The target is the bacterial SsrA-binding protein: MGMVINKLAHREYQIGDTYVAGVALTGAEVKSLREGRGSLRDGYVKIINSELFLVGADLSQYSHYSGKEYDAKRSRKLLMKAREILKIQKQIEGKPLTLVPLKLFFKGRWVKCEIGVGKGKKEWEKREDIKKRDTDREMAKAMKNKV

The starting binder is a 94-residue minibinder: GERVYLLTEPVASADEVVDALRDAAEVARAMRALGDGSDGDVPSGIAVRAPSMPDDDDPDVQGYLEIYLTDAGIDRLTALLEADDEAALAALVQ

The site on the target includes a helix bearing Ala82, Arg83, Leu86 and Lys90, strands bearing Glu51, Lys77, Leu79, Trp110 and Lys112, and loop residues such as Ala24, Asn49, Glu93 and Arg109. All structures and binding changes here are computed by a predictive model, not measured. Each variant is made from and compared with the parent sequence, the best design so far, and substitutions always refer to the binder. The starting binder has no reliable modelled position on the target, so its residues have no assignable contacts.

What happens with p.Thr8Ile in the first strand and p.Met53Glu in a loop?

Predicted binding is reduced. One substitution removes a hydroxyl and the other adds a negative charge, but the binder's placement remains uncertain and neither can be singled out.

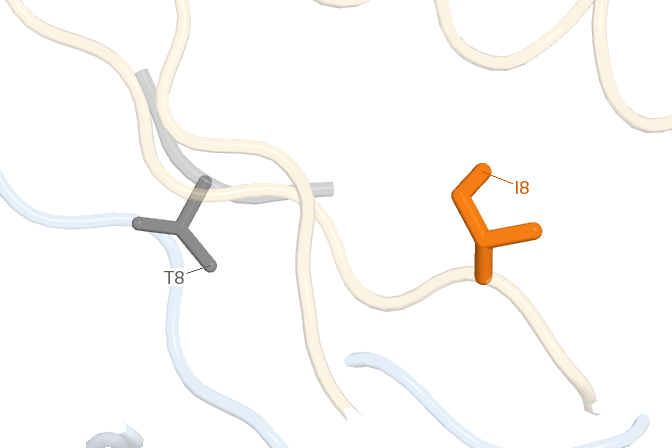
Close-up of p.Thr8Ile with the parent overlaid on the variant's pose, old side chain gray and new orange; target residues, blue in close-ups, are too distant to appear. In every panel, a dashed line is a polar contact in that particular model; only those that persist from model to model count as bonds in the text.

How does the binder fare with two loop aspartates, from p.Pro59Asp and p.Val61Asp?

It is a poorer predicted binder, with no settled position. Exchanging a rigid proline and a nonpolar valine for like charges may loosen an already acidic loop.

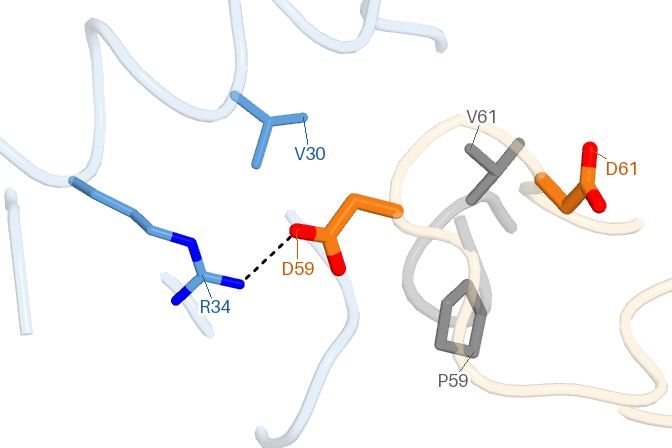
p.Pro59Asp and p.Val61Asp with target Val30 and Arg34, parent overlaid.

What does p.Glu9Leu do alone in the first strand?

It is computed to be unfavorable. A carboxylate gives way to a hydrophobic side chain, and there are no dependable contacts to explain the loss.

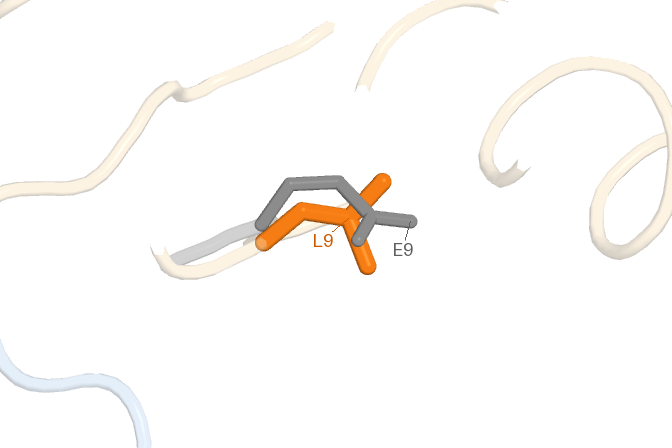
p.Glu9Leu with the parent overlaid and no target residue in range.

What follows from the neighboring loop substitutions p.Val61Ala and p.Gln62Glu?

The variant is inferior by the score and still lacks a defined binding mode. Either the smaller nonpolar side chain or the added charge could be responsible.

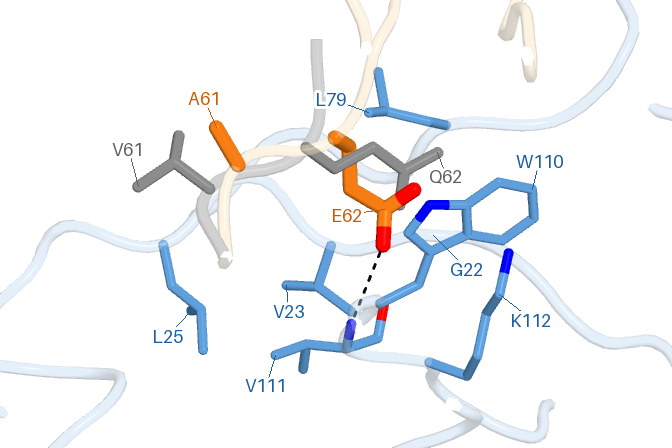
p.Val61Ala and p.Gln62Glu with target residues including Leu79, Trp110 and Lys112.

How does p.Val61Phe in the loop combine with p.Tyr64Glu in the fourth strand?

Predicted binding is reduced. An aromatic ring appears at one position and disappears at another, and the uncertain structure cannot separate their effects.

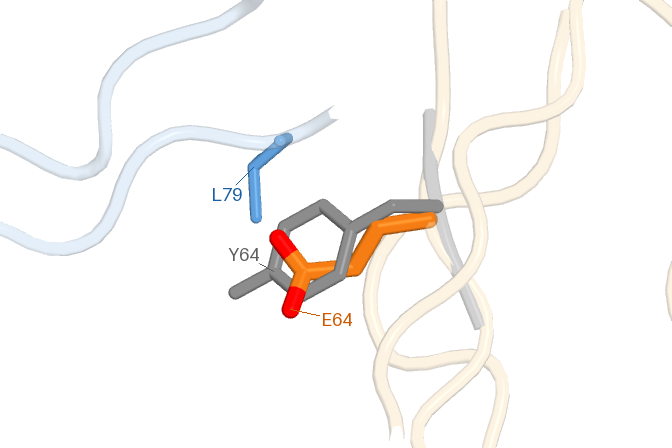
p.Tyr64Glu with target Leu79, parent overlaid.

What if p.Asp23Ser in the first helix accompanies p.Val61Asp?

The pair is computed to be unfavorable, and placement stays unresolved. Repeated losses hint that binder Val61 is useful, though it has never changed alone.

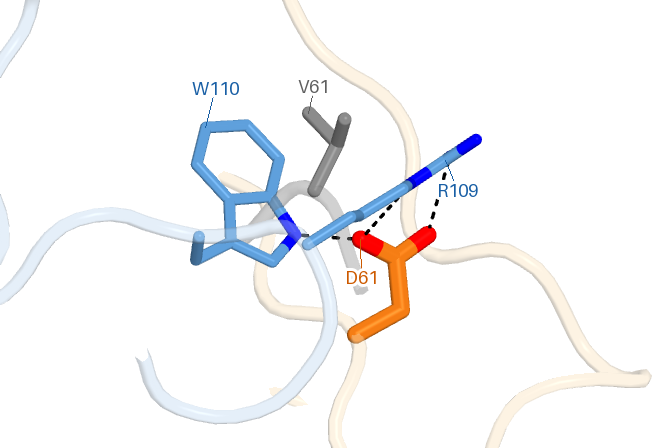
p.Val61Asp with target Arg109 and Trp110, parent overlaid.

What is the effect of p.Gln62Pro by itself in the loop?

This is a poorer predicted binder. Proline removes a hydrogen-bonding amide and restricts the backbone. Either might matter, but no trustworthy contacts show which.

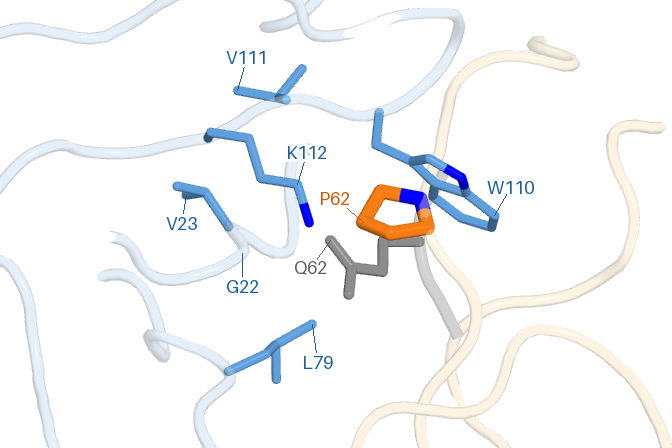
p.Gln62Pro with target residues including Leu79, Trp110 and Lys112.

What comes of two aromatic additions, p.Pro10Tyr in the first strand and p.Asp19Phe in the first helix?

The variant is inferior by the score. The rings offer more surface for packing, yet the model finds no consistent place for the binder.

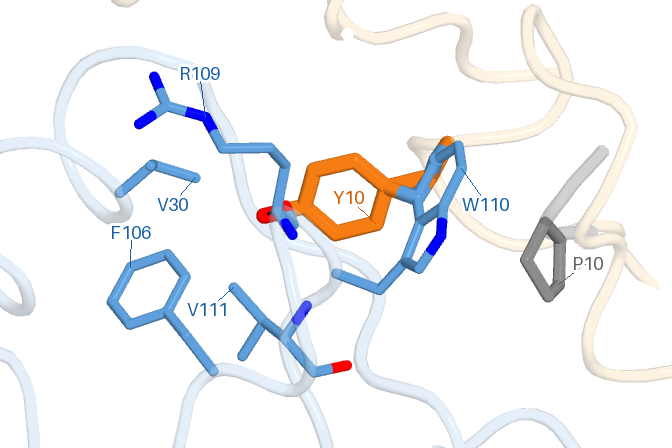
p.Pro10Tyr with target residues including Val30, Phe106 and Trp110, parent overlaid.

How does p.Glu9Leu behave alongside the loop substitution p.Met53Arg?

Predicted binding is reduced, as it is with p.Glu9Leu alone. With the complex still ill defined, the arginine's own effect is unclear.

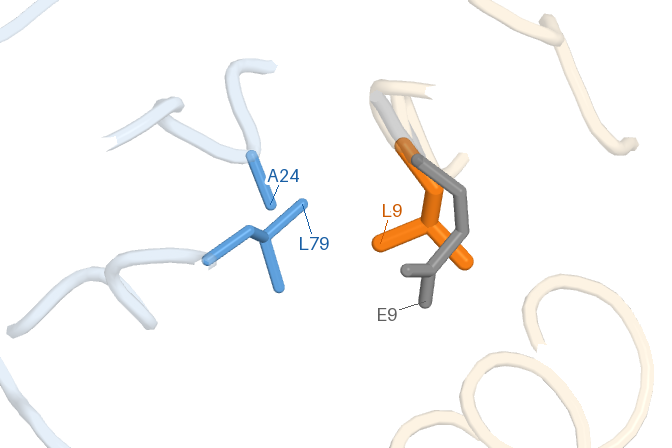
p.Glu9Leu with target Ala24 and Leu79, parent overlaid.

What about larger side chains in the first strand and loop, through p.Thr8Met and p.Met53Tyr?

They are computed to be unfavorable, with no reliable contacts. Both replacements of binder Thr8 remove its hydroxyl, a possible common cause, but both variants also lose Met53.

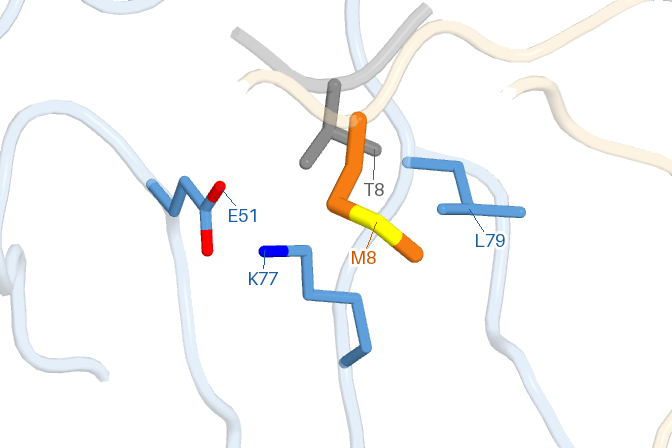
p.Thr8Met with target Glu51, Lys77 and Leu79.

How does the first strand take a positive charge from p.Pro10Arg?

The result is a poorer predicted binder of uncertain placement. Together with the tyrosine variant, it suggests that compact, rigid proline suits this position.

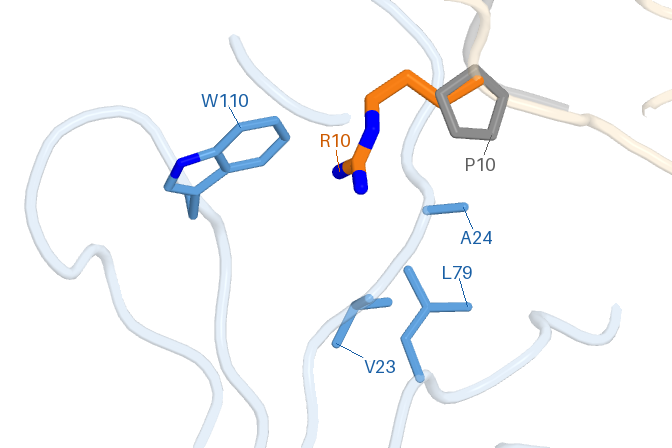
p.Pro10Arg with target Val23, Ala24, Leu79 and Trp110, parent overlaid.

How does the first helix take a negative charge from p.Ala30Glu?

Predicted binding is greatly improved, and this variant becomes the parent sequence. The binder now adopts a well-defined position, with Glu30 forming a salt bridge to target Arg83 and resting against target Leu86. Glutamate probably suits this helix because its carboxylate reaches a basic side chain while its methylene groups cover a nonpolar one.

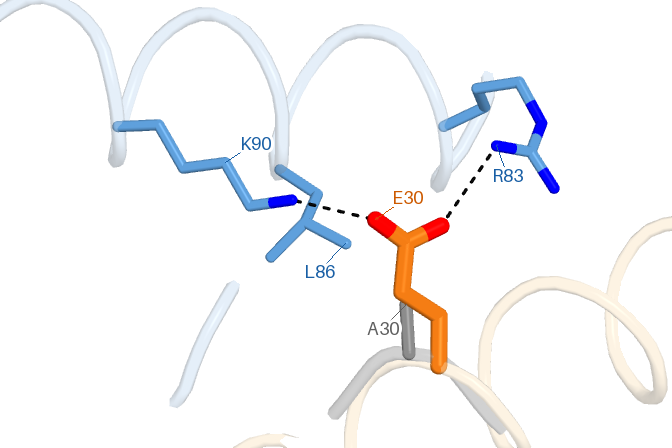
p.Ala30Glu with target Arg83, Leu86 and Lys90.

Binder Val61 now grazes target Leu25, Gly27 and Trp110, while binder Tyr64 lies against target Ala24 and Leu79. What do p.Val61Ile and p.Tyr64Met do?

The modelled interface deteriorates sharply, and the binder loses its defined position. Flexible methionine may be a poor stand-in for a broad ring on this nonpolar patch, although the bulkier isoleucine could also contribute.

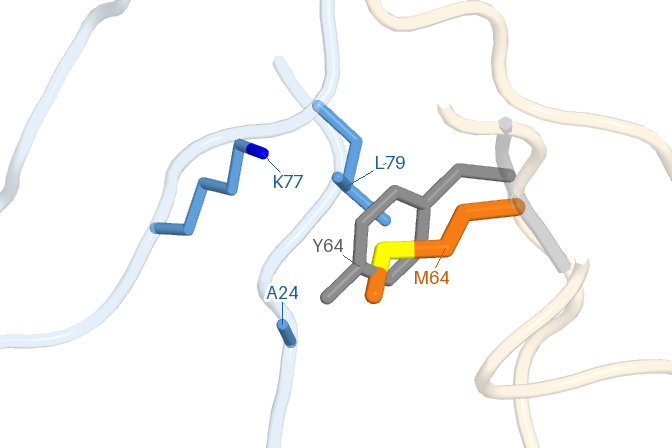
p.Tyr64Met with target Ala24, Lys77 and Leu79.

Binder Leu6, in the first strand, sits against target Glu51, and binder Asp36, in a loop, just reaches target Leu86 and Gln89. What follows from p.Leu6Lys and p.Asp36Arg?

The variant is a better predicted binder and becomes the parent sequence. Lys6 keeps the packing and adds a salt bridge to target Glu51, while Arg36 pairs with target Glu93. Matching these acidic residues probably explains the gain, though neither substitution is tested alone.

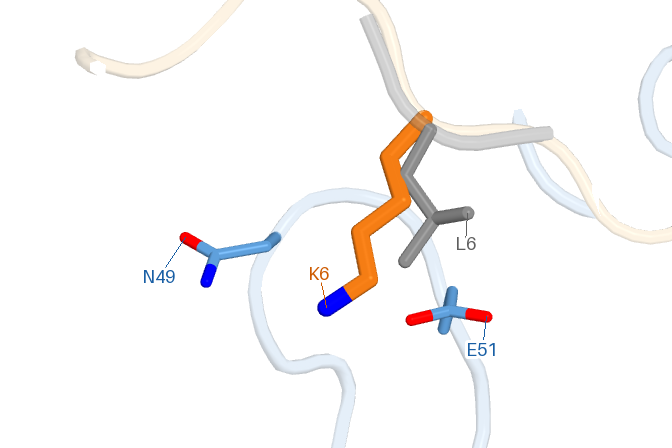
p.Leu6Lys with target Asn49 and Glu51.

Binder Leu34, in the first helix, leans on target Leu86, and binder Asp58, in a loop, brushes target Gly27. How do p.Leu34Met and p.Asp58His compare?

Predicted binding is essentially unchanged, so the parent sequence stays. Met34 contacts target Lys90 instead, His58 has no lasting partner, and binder Asp60 loses its salt bridge to target Arg109. The new packing may roughly offset the losses.

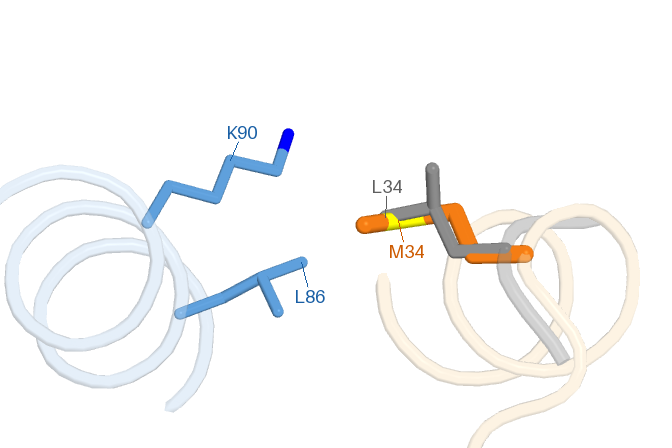
p.Leu34Met with target Leu86 and Lys90.

Binder Lys6 pairs with target Glu51, while binder Gln62 lies on target Leu79 and Trp110 and hydrogen-bonds to Lys112. What happens with p.Lys6Arg and p.Gln62Val?

The modelled interface deteriorates. Arg6 touches Glu51 without a salt bridge, and Val62 only skims Trp110. Binder Arg36 gains contact with target Gln89, but binder Leu34, Pro59 and Tyr64 lose interactions with target Leu86, Arg109 and Ala24, respectively. Valine, shorter than glutamine and lacking its amide, is a plausible cause, though it is not isolated.

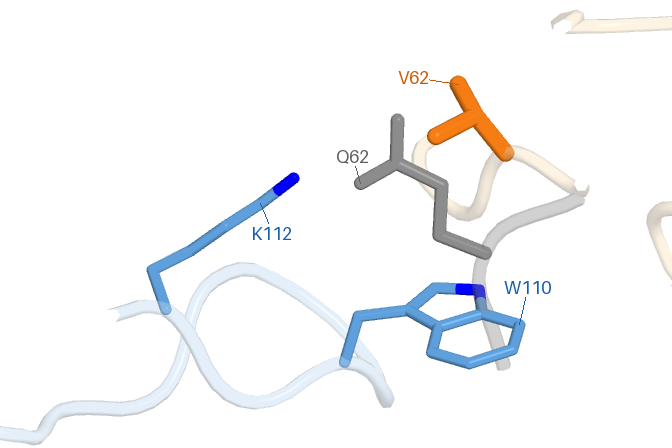
p.Gln62Val with target Trp110 and Lys112, parent overlaid.

Binder Glu66, in the fourth strand, forms a salt bridge with target Lys77 and lies near target Glu51, the partner of binder Lys6. What happens with p.Lys6Arg and p.Glu66Asp?

The variant is superior by the score and becomes the parent sequence. Arg6 again touches Glu51 without a salt bridge, and Asp66 keeps both the Lys77 bridge and the like-charge approach to Glu51. Binder Thr8 and Ser38 gain packing against target Leu79 and Asn49, respectively. Hydrogen bonds from binder Thr8 to target Glu51 and from binder Glu9 to the target Ala82 backbone disappear, as does the bridge from binder Asp60 to target Arg109.

These mixed changes do not clearly explain the gain. Since Arg6 appears in both this variant and the previous one, their difference lies with the accompanying substitutions.

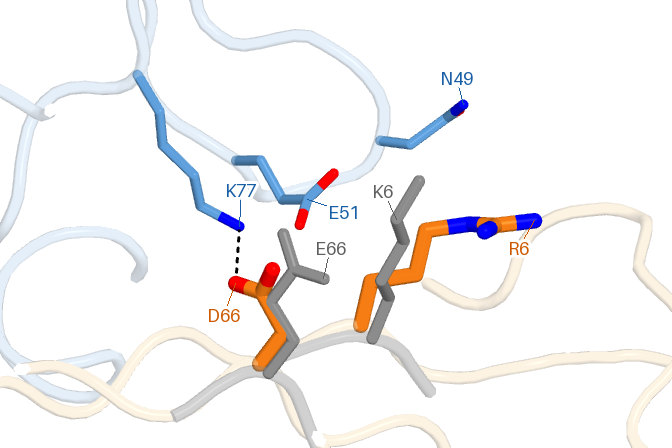
p.Lys6Arg and p.Glu66Asp with target Asn49, Glu51 and Lys77.

The best design overall, a far better predicted binder than the start, carries p.Leu6Arg, p.Ala30Glu, p.Asp36Arg and p.Glu66Asp: GERVYRLTEPVASADEVVDALRDAAEVAREMRALGRGSDGDVPSGIAVRAPSMPDDDDPDVQGYLDIYLTDAGIDRLTALLEADDEAALAALVQ

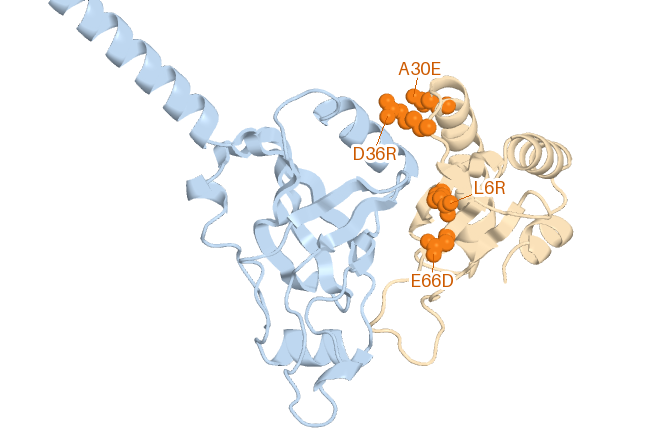
The whole final complex, with the target pale blue, the binder pale orange and side chains that differ from the start as orange spheres.

The predictions favor, above all, an acidic side chain at binder position 30 facing the basic target helix. Glu30 pairs with Arg83 when introduced and with Lys90 in the final design. Nonpolar binder residues surround it, with Val27 against target Ala82 and Arg83, and Met31 and Leu34 against target Leu86. Basic residues at binder positions 6 and 36, facing target Glu51 and Glu93, are favored as a pair, and an acid at position 66 meets target Lys77.

The modelled interface also rests on residues kept from the start. Binder Thr8 hydrogen-bonds to target Lys77 and, backbone to backbone, to Ala82. Together with binder Pro10, Gln62 and Tyr64, it surrounds target Leu79, while binder Pro54 and Gln62 cover target Trp110. The predictions therefore favor keeping a small hydroxyl side chain at 8, proline at 10, a long amide at 62 and an aromatic ring at 64. They disfavor leucine at 9, arginine at 10 and proline at 62, each tested alone, and, on the weaker evidence of paired substitutions, replacing binder Thr8, Met53, Val61 or Tyr64.